A binder for this response regulatory domain-containing protein, from the Microgenomates group, had to meet several kinds of chemistry at once. The site placed acidic side chains beside a hydrophobic helical surface, with an asparagine-rich stretch and a lysine nearby. Covering nonpolar groups is generally favorable, but polar groups covered along with them lose their water and need new partners.

The target sequence was: MKSILLVEDDLDIQTIYSQKLELEGYKVLLASDAHQGLSILKSDHQDLILLDIMLPGKINGFEFLEYIKKDEKLKNIPIIVLTNLDTEKESALRLGARDYLIKANTNLNEIVAKVKKYI

The starting binder, a nanobody, was: QVQLQESGGGLVQAGGSLRLSCAASGQLFEVLVMGWFRQAPGKEREFVALIRLLSGKTYYADSVQGRFTISRDNAETTVYLQMNSLKPEDTAVYYCAASEKIGARKPSQFDYWGQGTQVTVSS

Structure prediction before any mutation:
């Protein structure tokens, strides 16, 4: 069973995305900010990260992406950015994100298809 | 395949109220958001209000905040827009819209549209 880390602070979106991905056969771990996401990654293997770069707290989504890509154990985990911020695609891809999706433009089946592309 | 049918539009005096209804039918299980947009003559279609179907959480345009209320019935097939304290600038064709995308806010992000219902507010 492949495991996905969803880093997302909106509870409705956490529920909707995790339920769809679980129905598709994935295990989903939830983090509401970057600190929780990093803590999970230290203790649990993840096969893919879904990351909203618009995160609350001290560590922003770009810093999270950078931390992951600098860590020898974590850098090869595919990261799909899934966010409503539509101006940062090139920056996220340069930092090592594998894909960039706008939540307002992407339905649940499209999210599943992108996940299947990378794991 | 989702079909949306608006009703409840009409002519009303300034300060009055109207309640718009949107009956949804078809394959609704993938619909995550429903809402209302409006278009005045010579202007672009603009956001009015939306409701997330899972939680019932609502969002409003600044211009209608406190005057309009979006809601849905318990059968989950009809969405309402209660419009109070109506002003002449609220005159527009009002469109019901639905999306399979939880973050949808702009007209281009909505997958399904009704035919529209005219609301005219006289001074």
């Amino acid at each position: 069973m492949k495991s996905i880390l969803l880093v997302e602070d909106d509870l409705d979106i956490q529920t909707i995305y995790s339920q769809k991905l679980e129905l598709e056969g994935y295990k989903v771990l939830l983090a509401s900010d970057a600190h929780q996401g990093l803590s999970i990654l230290k203790s649990d293997h993840q096969d893919l990260i879904l990351l909203d770069i618009m995160l609350p707290g001290k560590i922003n989504g770009f810093e999270f992406l950078e931390y992951i890509k600098k860590d020898e154990k974590l850098k090869n985990i595919p990261i799909i950015v899934l966010t409503n911020l539509d101006t940062e695609k090139e920056s996220a891809l340069r930092l090592g994100a594998r894909d960039y999706l706008i939540k307002a433009n992407t339905n649940l089946n499209e999210i599943v298809a992108k996940v299947k592309k990378y794991i | 395949q989702v079909q949306l049918q608006e009703s409840g539009g009409g002519l009303v005096q300034a300060g009055g109220s109207l309640r718009l209804s949107c009956a949804a039918s078809g394959q609704l299980f993938e619909v995550l958001v429903m809402g209302w947009f409006r278009q005045a003559p010579g202007k672009e279609r603009e956001f009015v209000a939306l409701i997330r179907l899972l939680s019932g959480k609502t969002y409003y345009a600044d211009s209608v905040q406190g005057r309009f209320t979006i809601s849905r019935d318990n059968a989950e097939t009809t969405v309402y827009l209660q419009m109070n304290s109506l002003k002449p600038e609220d005159t527009a064709v009002y469109y019901c819209a639905a999306s399979e995308k939880i973050g949808a806010r702009k007209p281009s992000q909505f997958d399904y549209w009704g035919q529209g219902t005219q609301v005219t507010v006289s001074s």

Residues were numbered sequentially along each chain, without an antibody numbering scheme. All the structures and changes in binding described here were computed from models of the complex, and none was measured.

In the starting model, the binder's CDR2 loop set R52 and S55 against the acidic patch of target D10 and D12, and L54 against target T15 and I16. Binder L32, in CDR1, and I102, in CDR3, covered the hydrophobic surface around target I16. Also from CDR3, K101 and Q109 met the target stretch from A104 to N107. Each variant was built from the best design so far, called the working design, and compared with it.

The first variant carried K101N, and the modelled interaction became much weaker. The lysine had lain along target A104, N105, T106 and N107. Asparagine still rested against A104 through T106 and formed hydrogen bonds to the target backbone at A104 and N107, while binder L54 lost touch with target T15. The new bonds may have been a poor exchange for lysine's long side chain or its charge, since a hydrogen bond at an interface often merely replaces one to water. The starting sequence remained the working design.

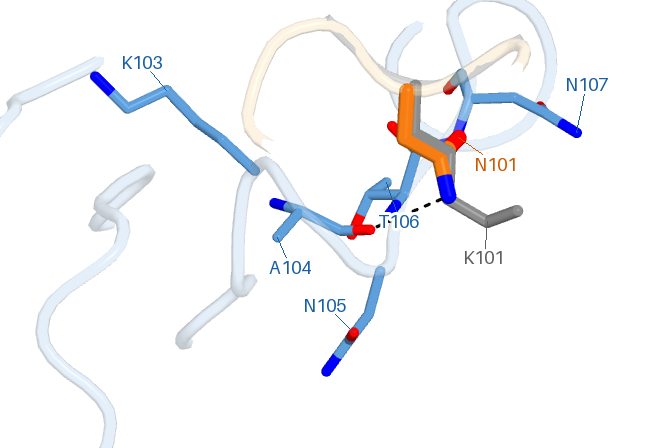
Binder mutation K101N is shown with the old side chain in gray, the new one in orange and target residues K103 to N107 in blue. These views use one predicted model apiece and draw its polar contacts as dashes; the description keeps to bonds found in a majority of the models.

R52N, S55Y and E100L were made together, and their predicted effect was strongly negative. Binder R52 had formed salt bridges with target D10 and D12, S55 had hydrogen-bonded to D12, and E100 had only grazed target N107. The variant could not be placed reliably on the target, so its contacts were unknown. Removing a positive charge and adding a bulky ring beside the acidic patch was a plausible cause, although no single mutation could be blamed. None was kept.

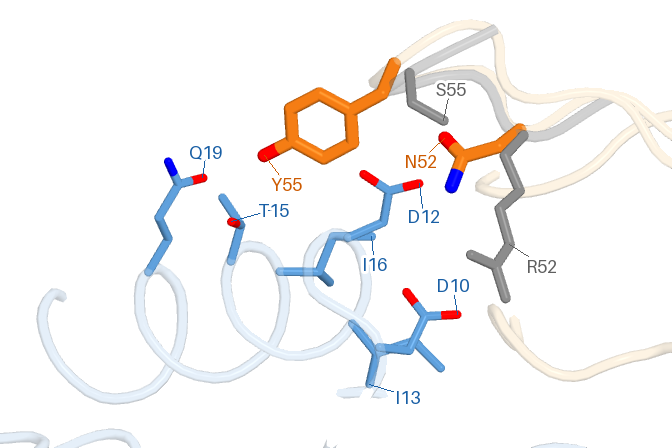
Binder mutations S55Y and R52N are shown near target D10, D12, T15 and I16.

A variant combining F29S, L54V and G103N came out ahead in the prediction. Binder position 29, in CDR1, made no lasting contact as either phenylalanine or serine. At position 54, the shorter valine stayed against target I16 and exchanged T15 for D12. In CDR3, glycine 103 had scarcely reached target N84, K103 and A104, whereas asparagine settled against them. Its neighbor I102 shifted too, meeting target D12 and leaving I16 and Y17. Filling the space beside the glycine with a polar side chain may have helped, but the contributions could not be separated. All three mutations entered the working design.

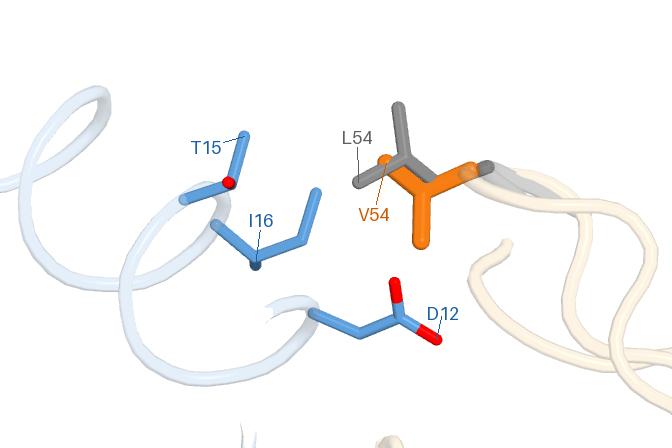
Binder mutation L54V is shown with target D12, T15 and I16.

The combination of L32M, S55Y and K101T was expected to reduce affinity sharply. It altered the leucine resting on target I16 and L108, the serine bonded to target D12 and the lysine lying along target A104 to N107. No dependable model of the new complex emerged. Disturbing the hydrophobic, acidic and neutral polar parts of the site together may have been more than the interface could absorb, and the variant was set aside.

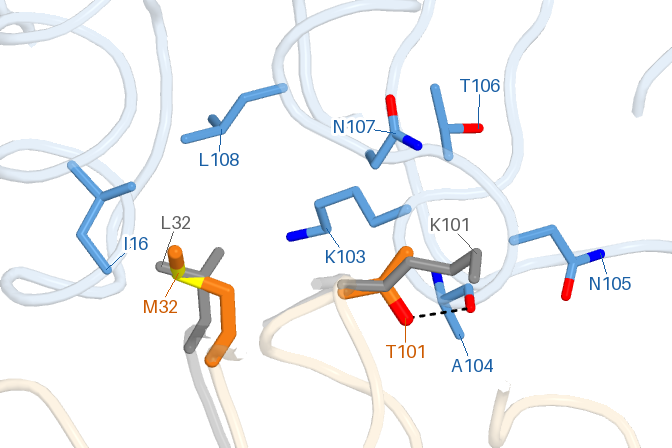
Binder mutations K101T and L32M are shown with target I16 and K103 to L108.

With R52K alone, the modelled interaction grew far weaker. Arginine had paired with target D10 and D12, but lysine made no persistent contact. Binder K57 took up a salt bridge with D12 and S55 moved against that residue, while V54 and I102 drew away from it. Evidently a positive charge at position 52 was not enough. Arginine reaches farther than lysine and spreads its hydrogen-bond donors across a flat guanidinium group, which probably let it engage neighboring carboxylates together. R52 was retained.

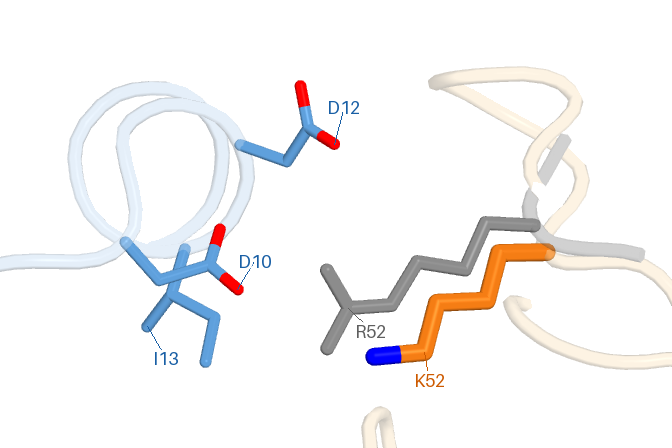
Binder mutation R52K is shown with target D10, D12 and I13.

The K101V variant fell far behind in the prediction. Valine preserved the lysine's contacts with target A104, T106 and N107 but lost the one with N105. A short, branched, uncharged side chain may have been less able to follow this polar stretch than the flexible lysine, which stayed in the working design.

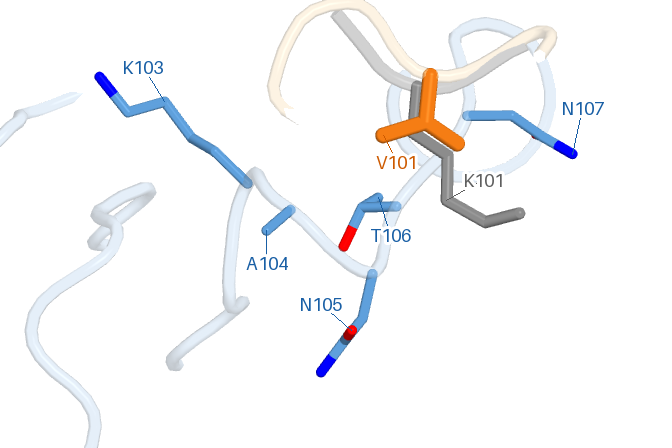
Binder mutation K101V is shown beside target K103 to N107.

For R52W, N103Y and A104I together, the predicted effect was large and negative. Beforehand, binder R52 had supplied the salt bridges to target D10 and D12, N103 had fitted against target N84, K103 and A104, and the binder's own A104 had just brushed target A104. The variant had no trustworthy bound arrangement. Every replacement added bulk, and tryptophan also removed the charge facing the aspartates, so crowding and lost charge pairing were both possible causes. The mutations were discarded.

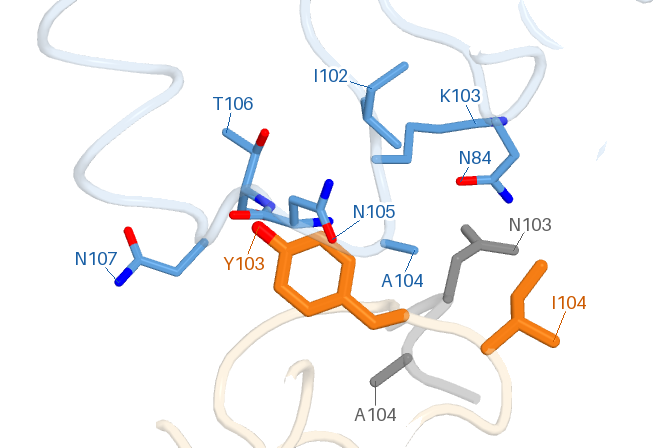
Binder mutations N103Y and A104I are overlaid on the earlier design's pose, near target N84 and I102 to N107.

Binder mutation A104W was expected to reduce affinity greatly. The alanine had made only glancing contact with target A104, yet with tryptophan the binder could no longer be positioned with confidence. A lightly contacting residue does not necessarily have room to grow, and the indole may have crowded the target or changed the shape of CDR3. Alanine was kept.

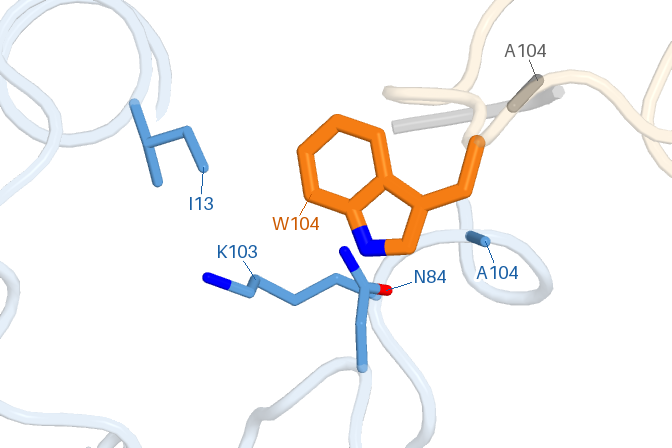
Binder mutation A104W is overlaid on the earlier design's pose, with target I13, N84, K103 and A104.

When L32G, E100D and Q109L were introduced, the modelled interaction became weaker. Glycine gave up the leucine's contacts with target I16 and L108. Leucine 109 still touched target A104 but could not make the glutamine's hydrogen bond to N105. Aspartate 100 gained a hydrogen bond and closer contact with target N107. Among other shifts, binder I102 regained target I16 and Y17, while R52 lost its salt bridge to D10. The losses apparently outweighed the gains, though each mutation's share was unknown, and the working design stood.

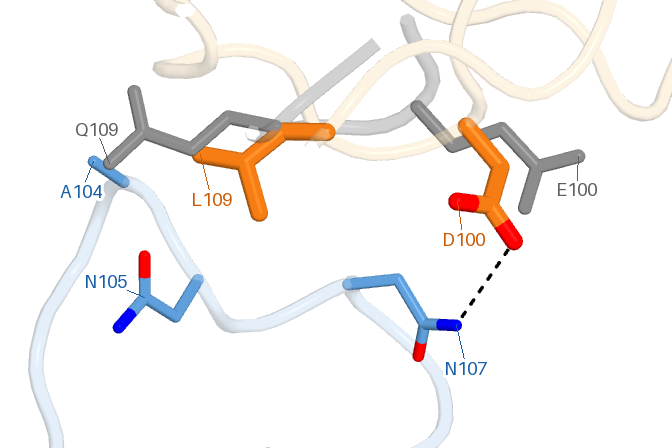
Binder mutations Q109L and E100D are shown with target A104, N105 and N107.

The variant with S55T, I102T and A104F came out far behind in the prediction. Threonine 55 kept the hydrogen bond to target D12 and added packing against D12 and T15. Threonine 102 touched target I13, I16 and Y17, where isoleucine had touched D12 and I13. Phenylalanine 104 found no steady partner in place of the alanine's faint contact. Binder N103 traded packing for a hydrogen bond at target N84, and R52 lost its salt bridge to D10. That loss, a hydroxyl against hydrophobic residues, or bulk at position 104 could each have contributed. None of the mutations was carried forward.

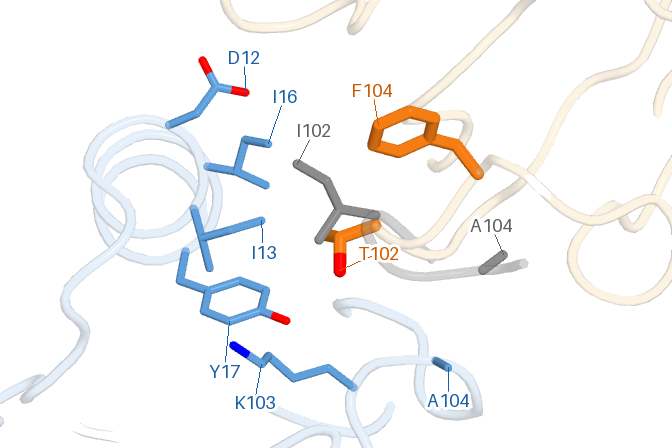
Binder mutations I102T and A104F are shown with target D12, I13, I16, Y17, K103 and A104.

The single mutation N103D was expected to enhance affinity. Aspartate, nearly the same shape as asparagine, preserved the packing against target N84, K103 and A104, and added a hydrogen bond to N84 and a salt bridge to K103. It also brought a negative charge near target D10, but the new attractions appeared to outweigh that repulsion. Because nothing else was mutated, the predicted gain belonged to this substitution, and D103 joined the working design.

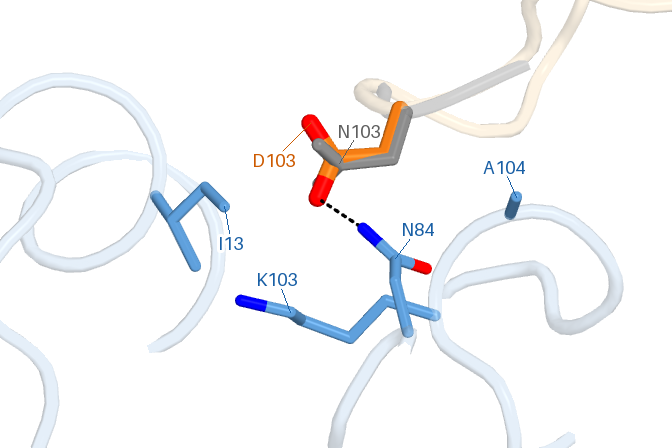
Binder mutation N103D is shown with target I13, N84, K103 and A104.

K101Y had a strongly negative predicted effect. Tyrosine touched the same target residues as lysine, A104 through N107, so the differences lay nearby. Binder D103 no longer packed against target K103, and Q109 lost its hydrogen bond to target N105, although E100 gained one to N107. Accommodating the ring may have displaced other parts of CDR3. The lysine was retained.

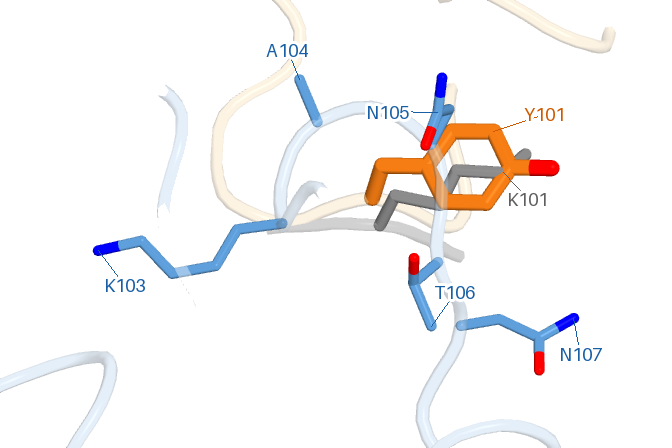
Binder mutation K101Y is shown alongside target K103 to N107.

After E30S, the modelled interaction was about as strong as before. The CDR1 glutamate had hydrogen-bonded to target N109, and serine made no stable contact. That bond therefore seemed to contribute little, perhaps because water could satisfy the same groups. The working design kept E30.

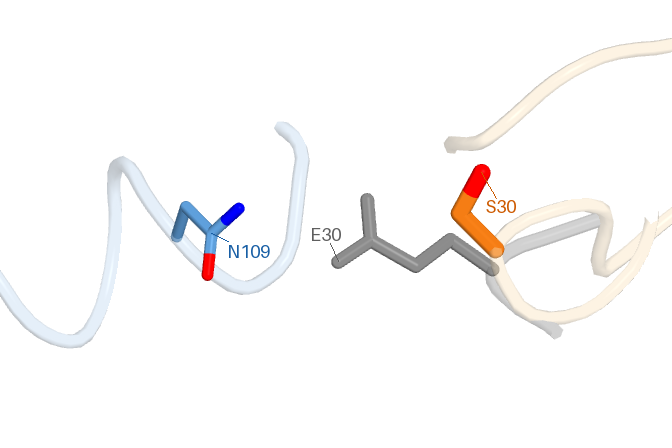
Binder mutation E30S is shown with target N109.

The L32F variant came out roughly level in the prediction. Phenylalanine covered target I16 and L108 as leucine had, and binder E30 gained a salt bridge to target K20. This hydrophobic patch appeared to accept either an aliphatic or an aromatic partner. With no clear advantage, the mutation was not adopted.

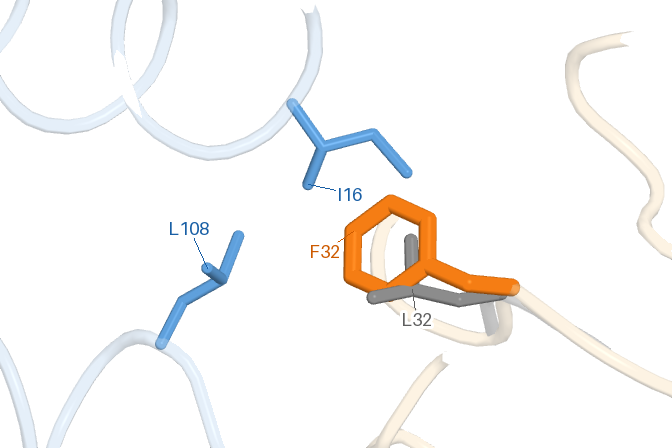
Binder mutation L32F is shown with target I16 and L108.

K101N, now made in the working design containing D103, weakened the modelled interaction, though less severely than in the starting design. Asparagine again lay against target A104 through T106 and bonded to the backbone at A104 and N107, without the lysine's packing on N107. The repeated result suggested a preference for lysine that held across both backgrounds, and K101 stayed.

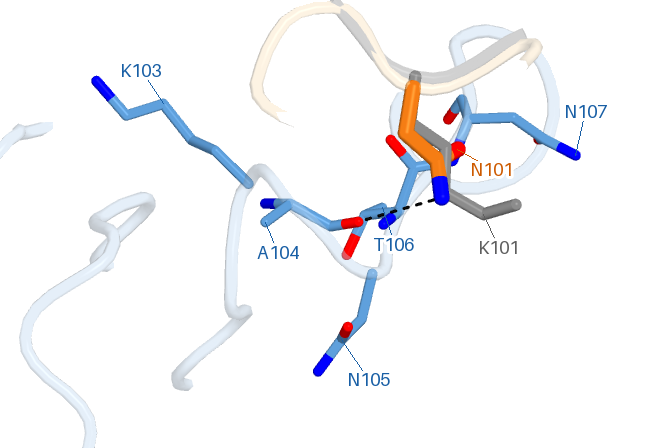
Binder mutation K101N is shown next to target K103 to N107.

The best design overall carried F29S, L54V and G103D, the last reached by way of asparagine. It came out far ahead of the starting nanobody in the prediction, with a confidently modelled interface.

Its sequence was: QVQLQESGGGLVQAGGSLRLSCAASGQLSEVLVMGWFRQAPGKEREFVALIRLVSGKTYYADSVQGRFTISRDNAETTVYLQMNSLKPEDTAVYYCAASEKIDARKPSQFDYWGQGTQVTVSS

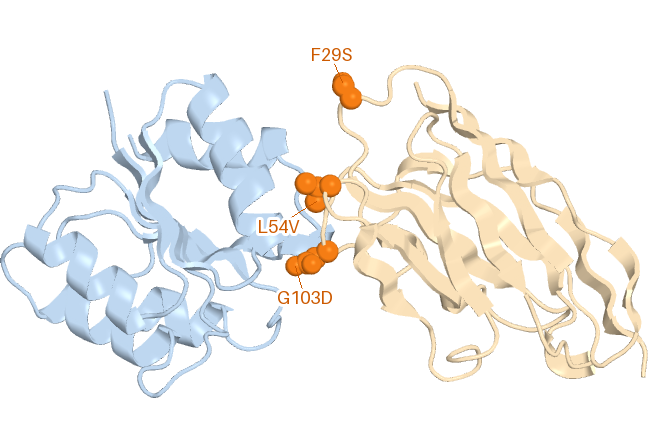
The whole final complex is shown with the target in pale blue, the binder in pale orange and the side chains that differ from the start as orange spheres.

The predictions favored a binder that matched the target's charges with side chains of suitable shape. The clearest preferences were for arginine at binder position 52, facing target D10 and D12, aspartate at 103, facing target K103 and N84, and lysine at 101, lying along target A104 to N107. That lysine had no salt bridge, and the contacts did not fully explain its advantage over asparagine, valine and tyrosine.

Around these positions, the favored models covered target I16 and L108 with leucine or phenylalanine at binder position 32. They also placed the nonpolar V54 and I102 on the helix bearing target I13 and I16, and used S55 and Q109 for hydrogen bonds to target D12 and N105, although these four positions were never tested singly. Binder position 30 tolerated serine. The predictions argued against replacing R52, even with lysine, against exchanging K101 for a shorter or aromatic residue, and against putting a bulky side chain in place of the binder's small A104.